# Shaping a minibinder for a Spo0A C-terminal domain protein

The target is a clostridial protein containing the C-terminal domain of sporulation initiation factor Spo0A: MLSTNTIINEKEEKGKYLFPADQSVKNTEMHTDQLERTVIRFIQKLGIRPNLIGYHLLIKAILMAIKSPNLLKSLTKELYPKIAKDYGKNVKAVERNMRKAIESAYEYDPQRIQSVFYYKVDKPYISEVLSMAVESIRYEL

The starting design is a 63-residue minibinder: PPSKEEIKTLRDMQEELFDALPADSPDMEFILAALNTPPSEWTEETKDKLYELYTAARDRANQ

Predicted complex (target, then binder):
Amino acid sequence: MLSTNTIINEKEEKGKYLFPADQSVKNTEMHTDQLERTVIRFIQKLGIRPNLIGYHLLIKAILMAIKSPNLLKSLTKELYPKIAKDYGKNVKAVERNMRKAIESAYEYDPQRIQSVFYYKVDKPYISEVLSMAVESIRYEL
Amino acid sequence: PPSKEEIKTLRDMQEELFDALPADSPDMEFILAALNTPPSEWTEETKDKLYELYTAARDRANQ
């Protein structure tokens, strides 16, 4: 039985990996799981540690930005409030946790971040991590 | 263009201000936007406002 996800249809039907084939809802869940695992691999490649709250918030932020790239146009007015609402946090806590997770990874092993951000000599900003993740992951898809 | 030491000082000032501001502060949106912007790209208005907010926060803390 074919299963069509209306949310996926808004991503333009061009044979993209995100759209279901003639498969069930289970196949749609496999694509979502694969996307989540890809995002997790990207975050771990940067050296961001899973015991930090910011690790989970960054993964959520990337998943949301892949679906809605316009959220990256204003983190403070678009992305952070949506994450804060979902996690029962305020925007200050969301930003701080994300920033500290990136800072911790950079301080511990800057080479891992530099392997992804080869043009940078400093810690990347949250916006740079999110944009690079979306760009890299969309390229893989 | 600011030196590396000036940039570090500005970043330290930003973080101290951020930590001092309550989550519901009307200035929170401003400080969050500044934290995501390199100090070399700040307008003079941004620098003036950051200094004003920082000075007020330090004055309150030093009472």
């Amino acid at each position: 039985m074919l299963s069509t996800n209306t949310i996926i249809n808004e991503k333009e039907e061009k044979g993209k990996y995100l759209f279901p084939a003639d498969q069930s809802v289970k196949n749609t869940e496999m694509h979502t799981d694969q996307l989540e695992r890809t995002v997790i691999r990207f975050i771990q490649k940067l050296g961001i540690r899973p015991n930090l709250i910011g690790y989970h918030l960054l993964i959520k932020a990337i998943l949301m930005a892949i679906k809605s790239p316009n959220l990256l146009k204003s983190l403070t007015k678009e992305l952070y409030p949506k994450i804060a609402k979902d996690y029962g946090k305020n925007v200050k806590a969301v930003e701080r946790n994300m920033r500290k997770a990136i800072e911790s990874a950079y301080e511990y092993d800057p080479q891992r971040i530099q392997s992804v951000f080869y043009y940078k000599v400093d810690k990347p900003y949250i916006s740079e991590v999110l944009s690079m993740a979306v760009e890299s992951i969309r390229y893989e898809l | 263009p600011p030196s590396k030491e000036e940039i570090k000082t500005l970043r330290d000032m930003q973080e101290e201000l951020f930590d001092a501001l309550p989550a519901d502060s009307p200035d929170m949106e401003f400080i969050l936007a500044a934290l995501n912007t390199p100090p070399s790209e700040w307008t003079e208005e941004t620098k003036d406002k950051l200094y004003e907010l920082y000075t007020a926060a330090r004055d309150r803390a030093n009472q």

The site on the target is mostly helical. One stretch, following N90, is rich in positive charge from K92, R96, R99 and K100, interspersed with V91, E95 and E103. Another offers L75, T76, K77 and Y80, and a third runs from the loop residue Y125 into the helical I126 and S127.

The binder meets the basic stretch with helix 1 and the loop after it. Helix 2 reaches across the site from target K92 and K77 to S127, and the next loop touches target Y125. All structures and binding effects here are inferred by computation, and none has been measured.

## D19L

What happens when an aspartate in binder helix 1 becomes leucine? Computed binding goes down sharply. D19 makes a backbone hydrogen bond to target K92, whereas the variant cannot be placed reliably on the target. Leucine has the same backbone atoms, so the cause probably lies in the side chain: a negative charge may suit this basic neighborhood better than a hydrocarbon does.

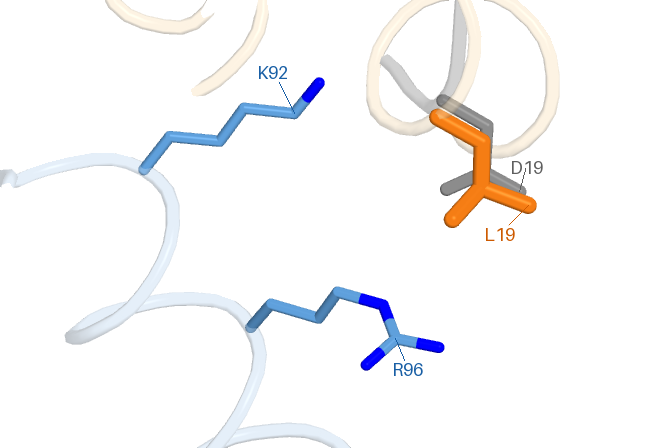
D19L, laid onto the earlier design's pose, with the old side chain in gray, the new one in orange and target K92 and R96 in blue. Dashes in these pictures mark polar contacts in a single prediction; only those that persist from model to model count as bonds in the text.

## A23G

How does glycine compare with alanine in the binder loop after helix 1? A23G is a poorer predicted binder. A23 rests against target N90 and K92, and with glycine the binding arrangement becomes uncertain. Removing the methyl group likely costs some packing and also loosens the loop.

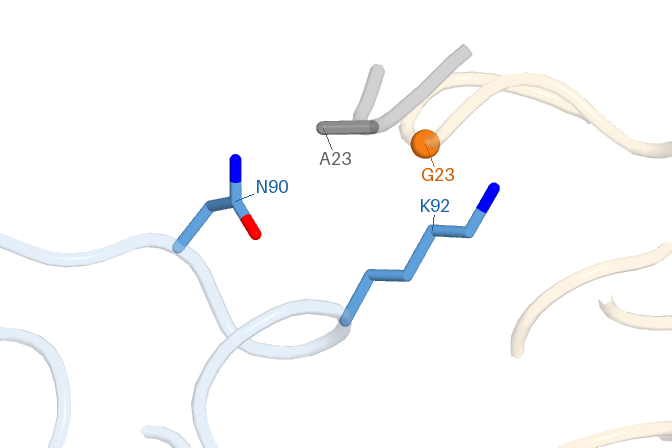
A23G beside target N90 and K92.

## F18E

With so much positive charge nearby, what does glutamate do in place of binder F18? The calculation strongly disfavors it. F18 lies against target K92 and R96 and makes a backbone hydrogen bond to K92, while the variant yields no dependable complex. Lysine and arginine have long hydrocarbon stems, and covering them with a ring appears to matter more here than matching their charge.

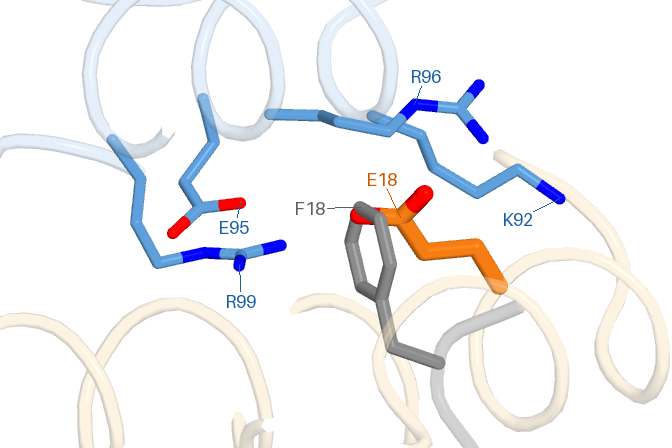
F18E among target K92, E95, R96 and R99.

## P38I

Suppose the binder's loop proline at position 38 becomes isoleucine: what follows? The mutation is predicted to destabilize the complex. P38 sits against target Y125, but the variant's placement is too unsure to assign contacts. Proline rings often pair well with aromatic rings, and proline also restrains the backbone, so either property could be what is lost.

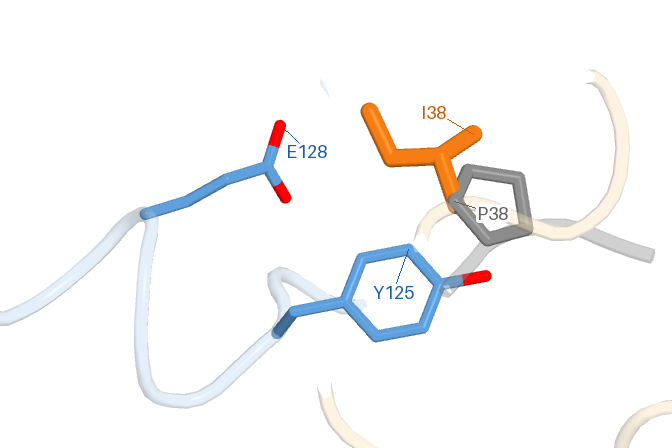
P38I near target Y125 and E128.

## E15P

What does proline do at position 15 in binder helix 1? It makes a far poorer predicted binder, with no well-defined docking. E15 forms salt bridges with target R99 and K100, although it also lies near the like charge of target E103. Proline removes the attraction along with the repulsion and, lacking a backbone NH, probably distorts the helix too.

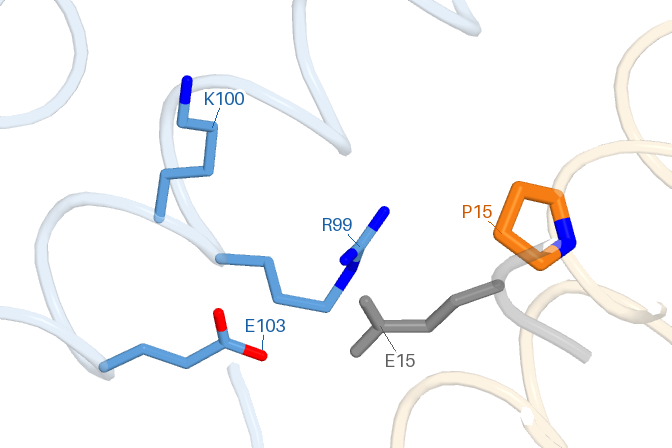
E15P with target R99, K100 and E103.

## E29R

How does the design respond to reversing the charge of E29 in binder helix 2? Computed binding goes down. The glutamate lies along target T76 and K77 and forms a salt bridge with K77. With arginine, no clear binding mode emerges, plausibly because a positive side chain would now face that lysine.

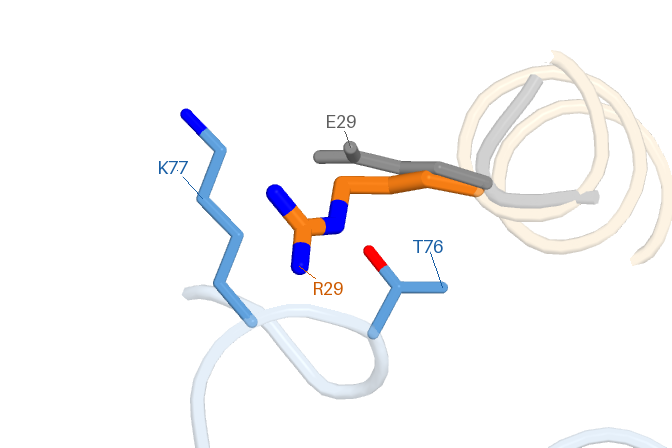
E29R next to target T76 and K77.

## N36D

And if the amide of binder N36, in the same helix, becomes a carboxylate? Computed binding goes up substantially, and N36D replaces the starting sequence as the working design. N36 hydrogen-bonds to target S127, including its backbone. D36 keeps those bonds, adds a bond to the backbone of target I126 and nestles against S127.

These target residues sit where a loop gives way to a helix. The first turn of a helix exposes backbone NH groups and carries partial positive charge, which likely explains the preference for a short, negative acceptor.

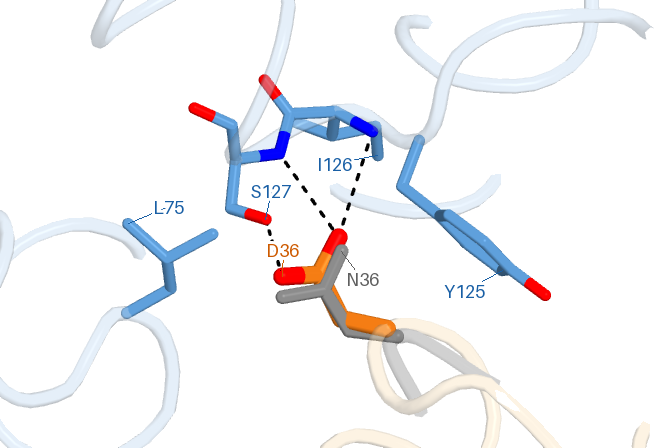
N36D with target L75, Y125, I126 and S127.

## D36H

What does histidine make of the same binder position? D36H is predicted to destabilize the complex severely, so the working design keeps D36. The aspartate's hydrogen bonds to target I126 and S127 give way to a complex that cannot be modelled with confidence. Histidine is bulkier and usually neutral, which presumably suits the start of that helix poorly.

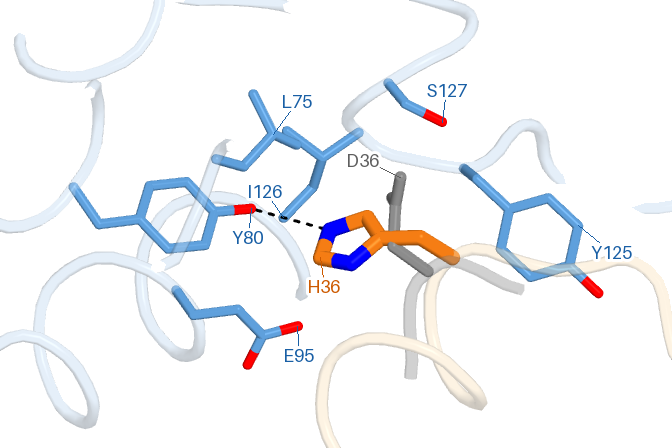
D36H amid target L75, Y80, E95, Y125, I126 and S127.

## L35Y

How does tyrosine fare in place of L35 in binder helix 2? It is disfavored by the calculation. L35 touches target R99, and Y35 touches both R99 and E95. Elsewhere, binder D19 gains a backbone hydrogen bond to target K92 and a salt bridge with R96, but binder D36 loses its packing against target S127. The larger ring may disturb the fit of its neighbor D36 enough to outweigh the new contacts.

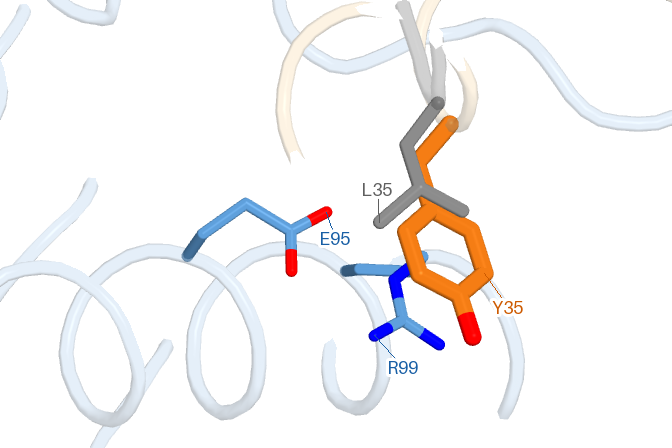
L35Y facing target E95 and R99.

## A23R

Back in the binder's loop, what comes of giving position 23 a long, charged arginine? This variant is a poorer predicted binder than the working design. R23 meets target N90 and K92 as alanine does, and binder D19 again gains its links to target K92 and R96, so the contacts do not explain the decline. Positive charge near K92 is one possible cost. Together with A23G, this suggests that a small side chain fits better than either none or a long one.

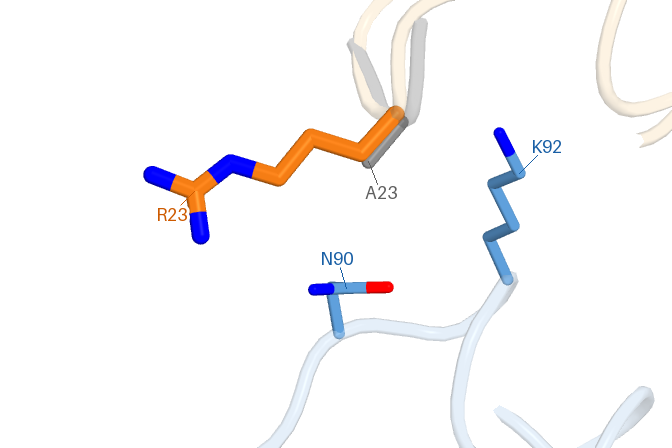
A23R alongside target N90 and K92.

## P38F

What if binder P38 becomes phenylalanine, an aromatic residue? Computed binding drops steeply. Both side chains lie against target Y125, so simply keeping that contact is not enough. Since isoleucine is disfavored too, proline's compact shape or its hold on the loop seems more important than hydrophobicity.

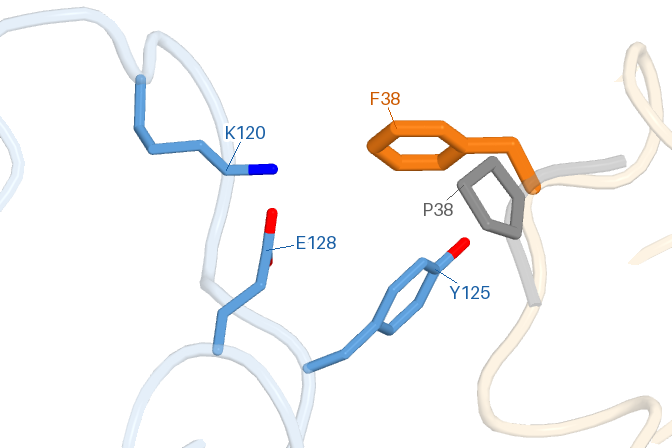
P38F with target K120, Y125 and E128.

## E29D

Does it matter if binder E29 keeps its charge but shortens to aspartate? Computed binding is essentially unchanged, and the working design retains E29. The glutamate's packing and salt bridge with target K77 disappear, leaving D29 only grazing target T76, while binder D19 gains a backbone hydrogen bond to target K92. The salt bridge thus looks dispensable, although the earlier E29R result suggests that the sign of the charge may still count.

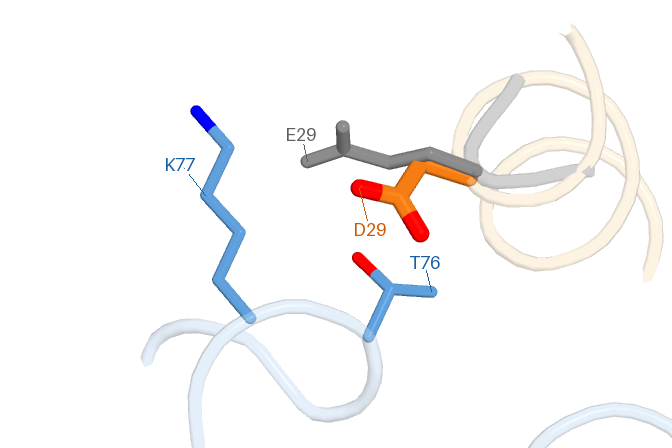
E29D near target T76 and K77.

## L32I

What happens when L32, in binder helix 2, is swapped for its isomer isoleucine? The mutation is predicted to stabilize the complex, and it joins N36D in the working design. Leucine contacts target T76, V91 and E95, whereas isoleucine keeps T76 and E95 and trades V91 for Y80. Binder E29 also gains packing and a hydrogen bond with target T76, and binder D19 gains a backbone hydrogen bond to target K92. Branching closer to the backbone may let helix 2 settle more snugly against T76 and Y80.

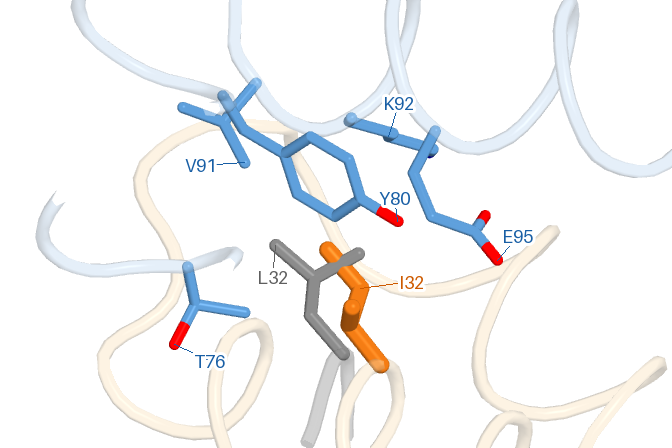
L32I among target T76, Y80, V91, K92 and E95.

## M28Q

How does glutamine, similar in length but polar, compare with binder M28 in helix 2? The variant is heavily disfavored by the calculation. Both residues lean on target K92, so the contact pattern gives no reason for the difference. A reasonable inference is that the lysine's stem prefers methionine's nonpolar surface to an amide that needs hydrogen-bond partners.

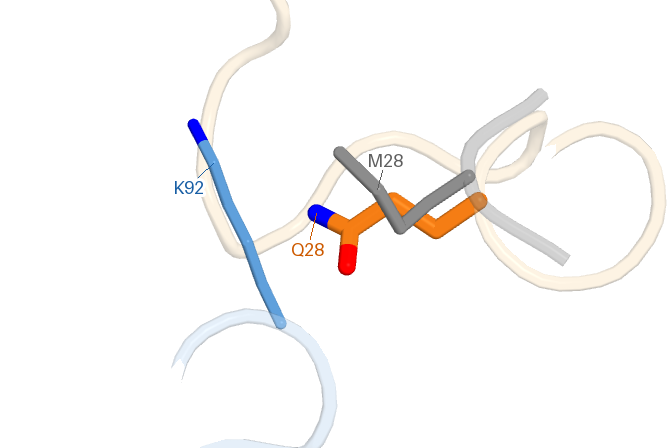
M28Q beside target K92.

## M28G

And if glycine removes that binder side chain altogether? Computed binding falls a long way. The contact with target K92 goes, and G28 has no lasting partner on the target. Binder E15 gains a salt bridge with target R96, but binder A23 leaves target N90, and binder E29 loses its hydrogen bond to target T76 and its packing against K77. Both mutations at position 28 point to a need for nonpolar bulk, and glycine may additionally weaken the helix.

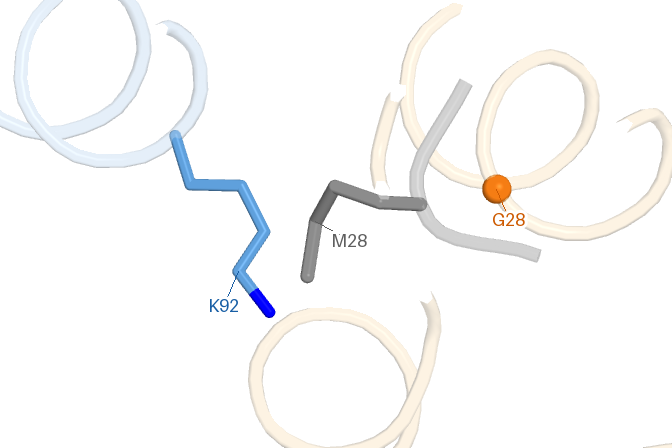
M28G with target K92.

## K47R

What is the effect of exchanging lysine for arginine in binder helix 3? K47R is a poorer predicted binder and is not carried forward. Neither residue is in consistent contact with the target, and the only contact change is that binder I32 also touches target V91. The interface offers no clear explanation for this result.

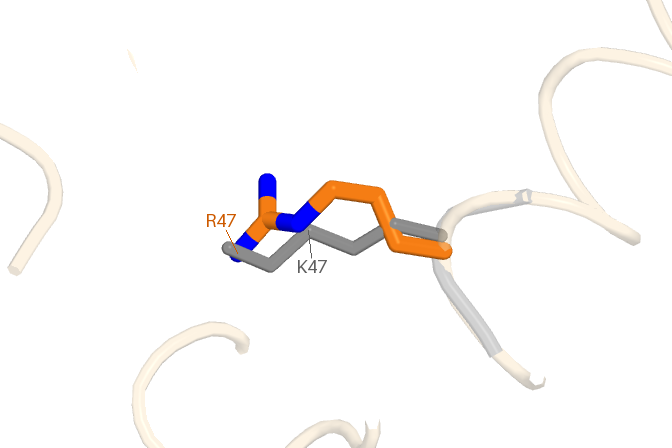
K47R on the binder, with no target residue close enough to be drawn.

## What this target wants from a binder

The best design overall is N36D/L32I, a far better predicted binder than the start, with a confidently modelled interface: PPSKEEIKTLRDMQEELFDALPADSPDMEFIIAALDTPPSEWTEETKDKLYELYTAARDRANQ

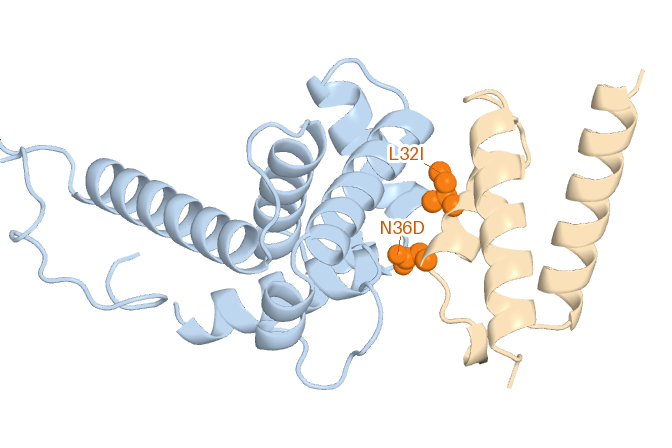
The whole final complex, with the target in pale blue, the binder in pale orange and the N36D/L32I side chains as orange spheres.

The predictions favor aspartate at binder position 36, where it accepts hydrogen bonds from target I126 and S127, and isoleucine at position 32, against target T76, Y80 and E95. Beside target Y125 they favor proline at binder position 38, and binder R11, untested by mutation, hydrogen-bonds to the same tyrosine in the final model.

Around target K92, the preference is for nonpolar packing from the binder's aromatic F18, flexible M28 and small A23, supported by backbone hydrogen bonds from F18, D19 and L21. Acidic binder residues suit the surrounding positive charge: E15 by target R99 and K100, D19 by target K92, and either glutamate or aspartate at position 29 near target T76 and K77.

The predictions argue against the polar replacements tried at binder positions 18 and 28, glycine at 23 or 28, proline at 15, leucine at 19, and arginine at 23, 29 or 47. They also disfavor the larger side chains tried at 35, 36 and 38, suggesting that this surface rewards a close match of shape and charge more than added bulk.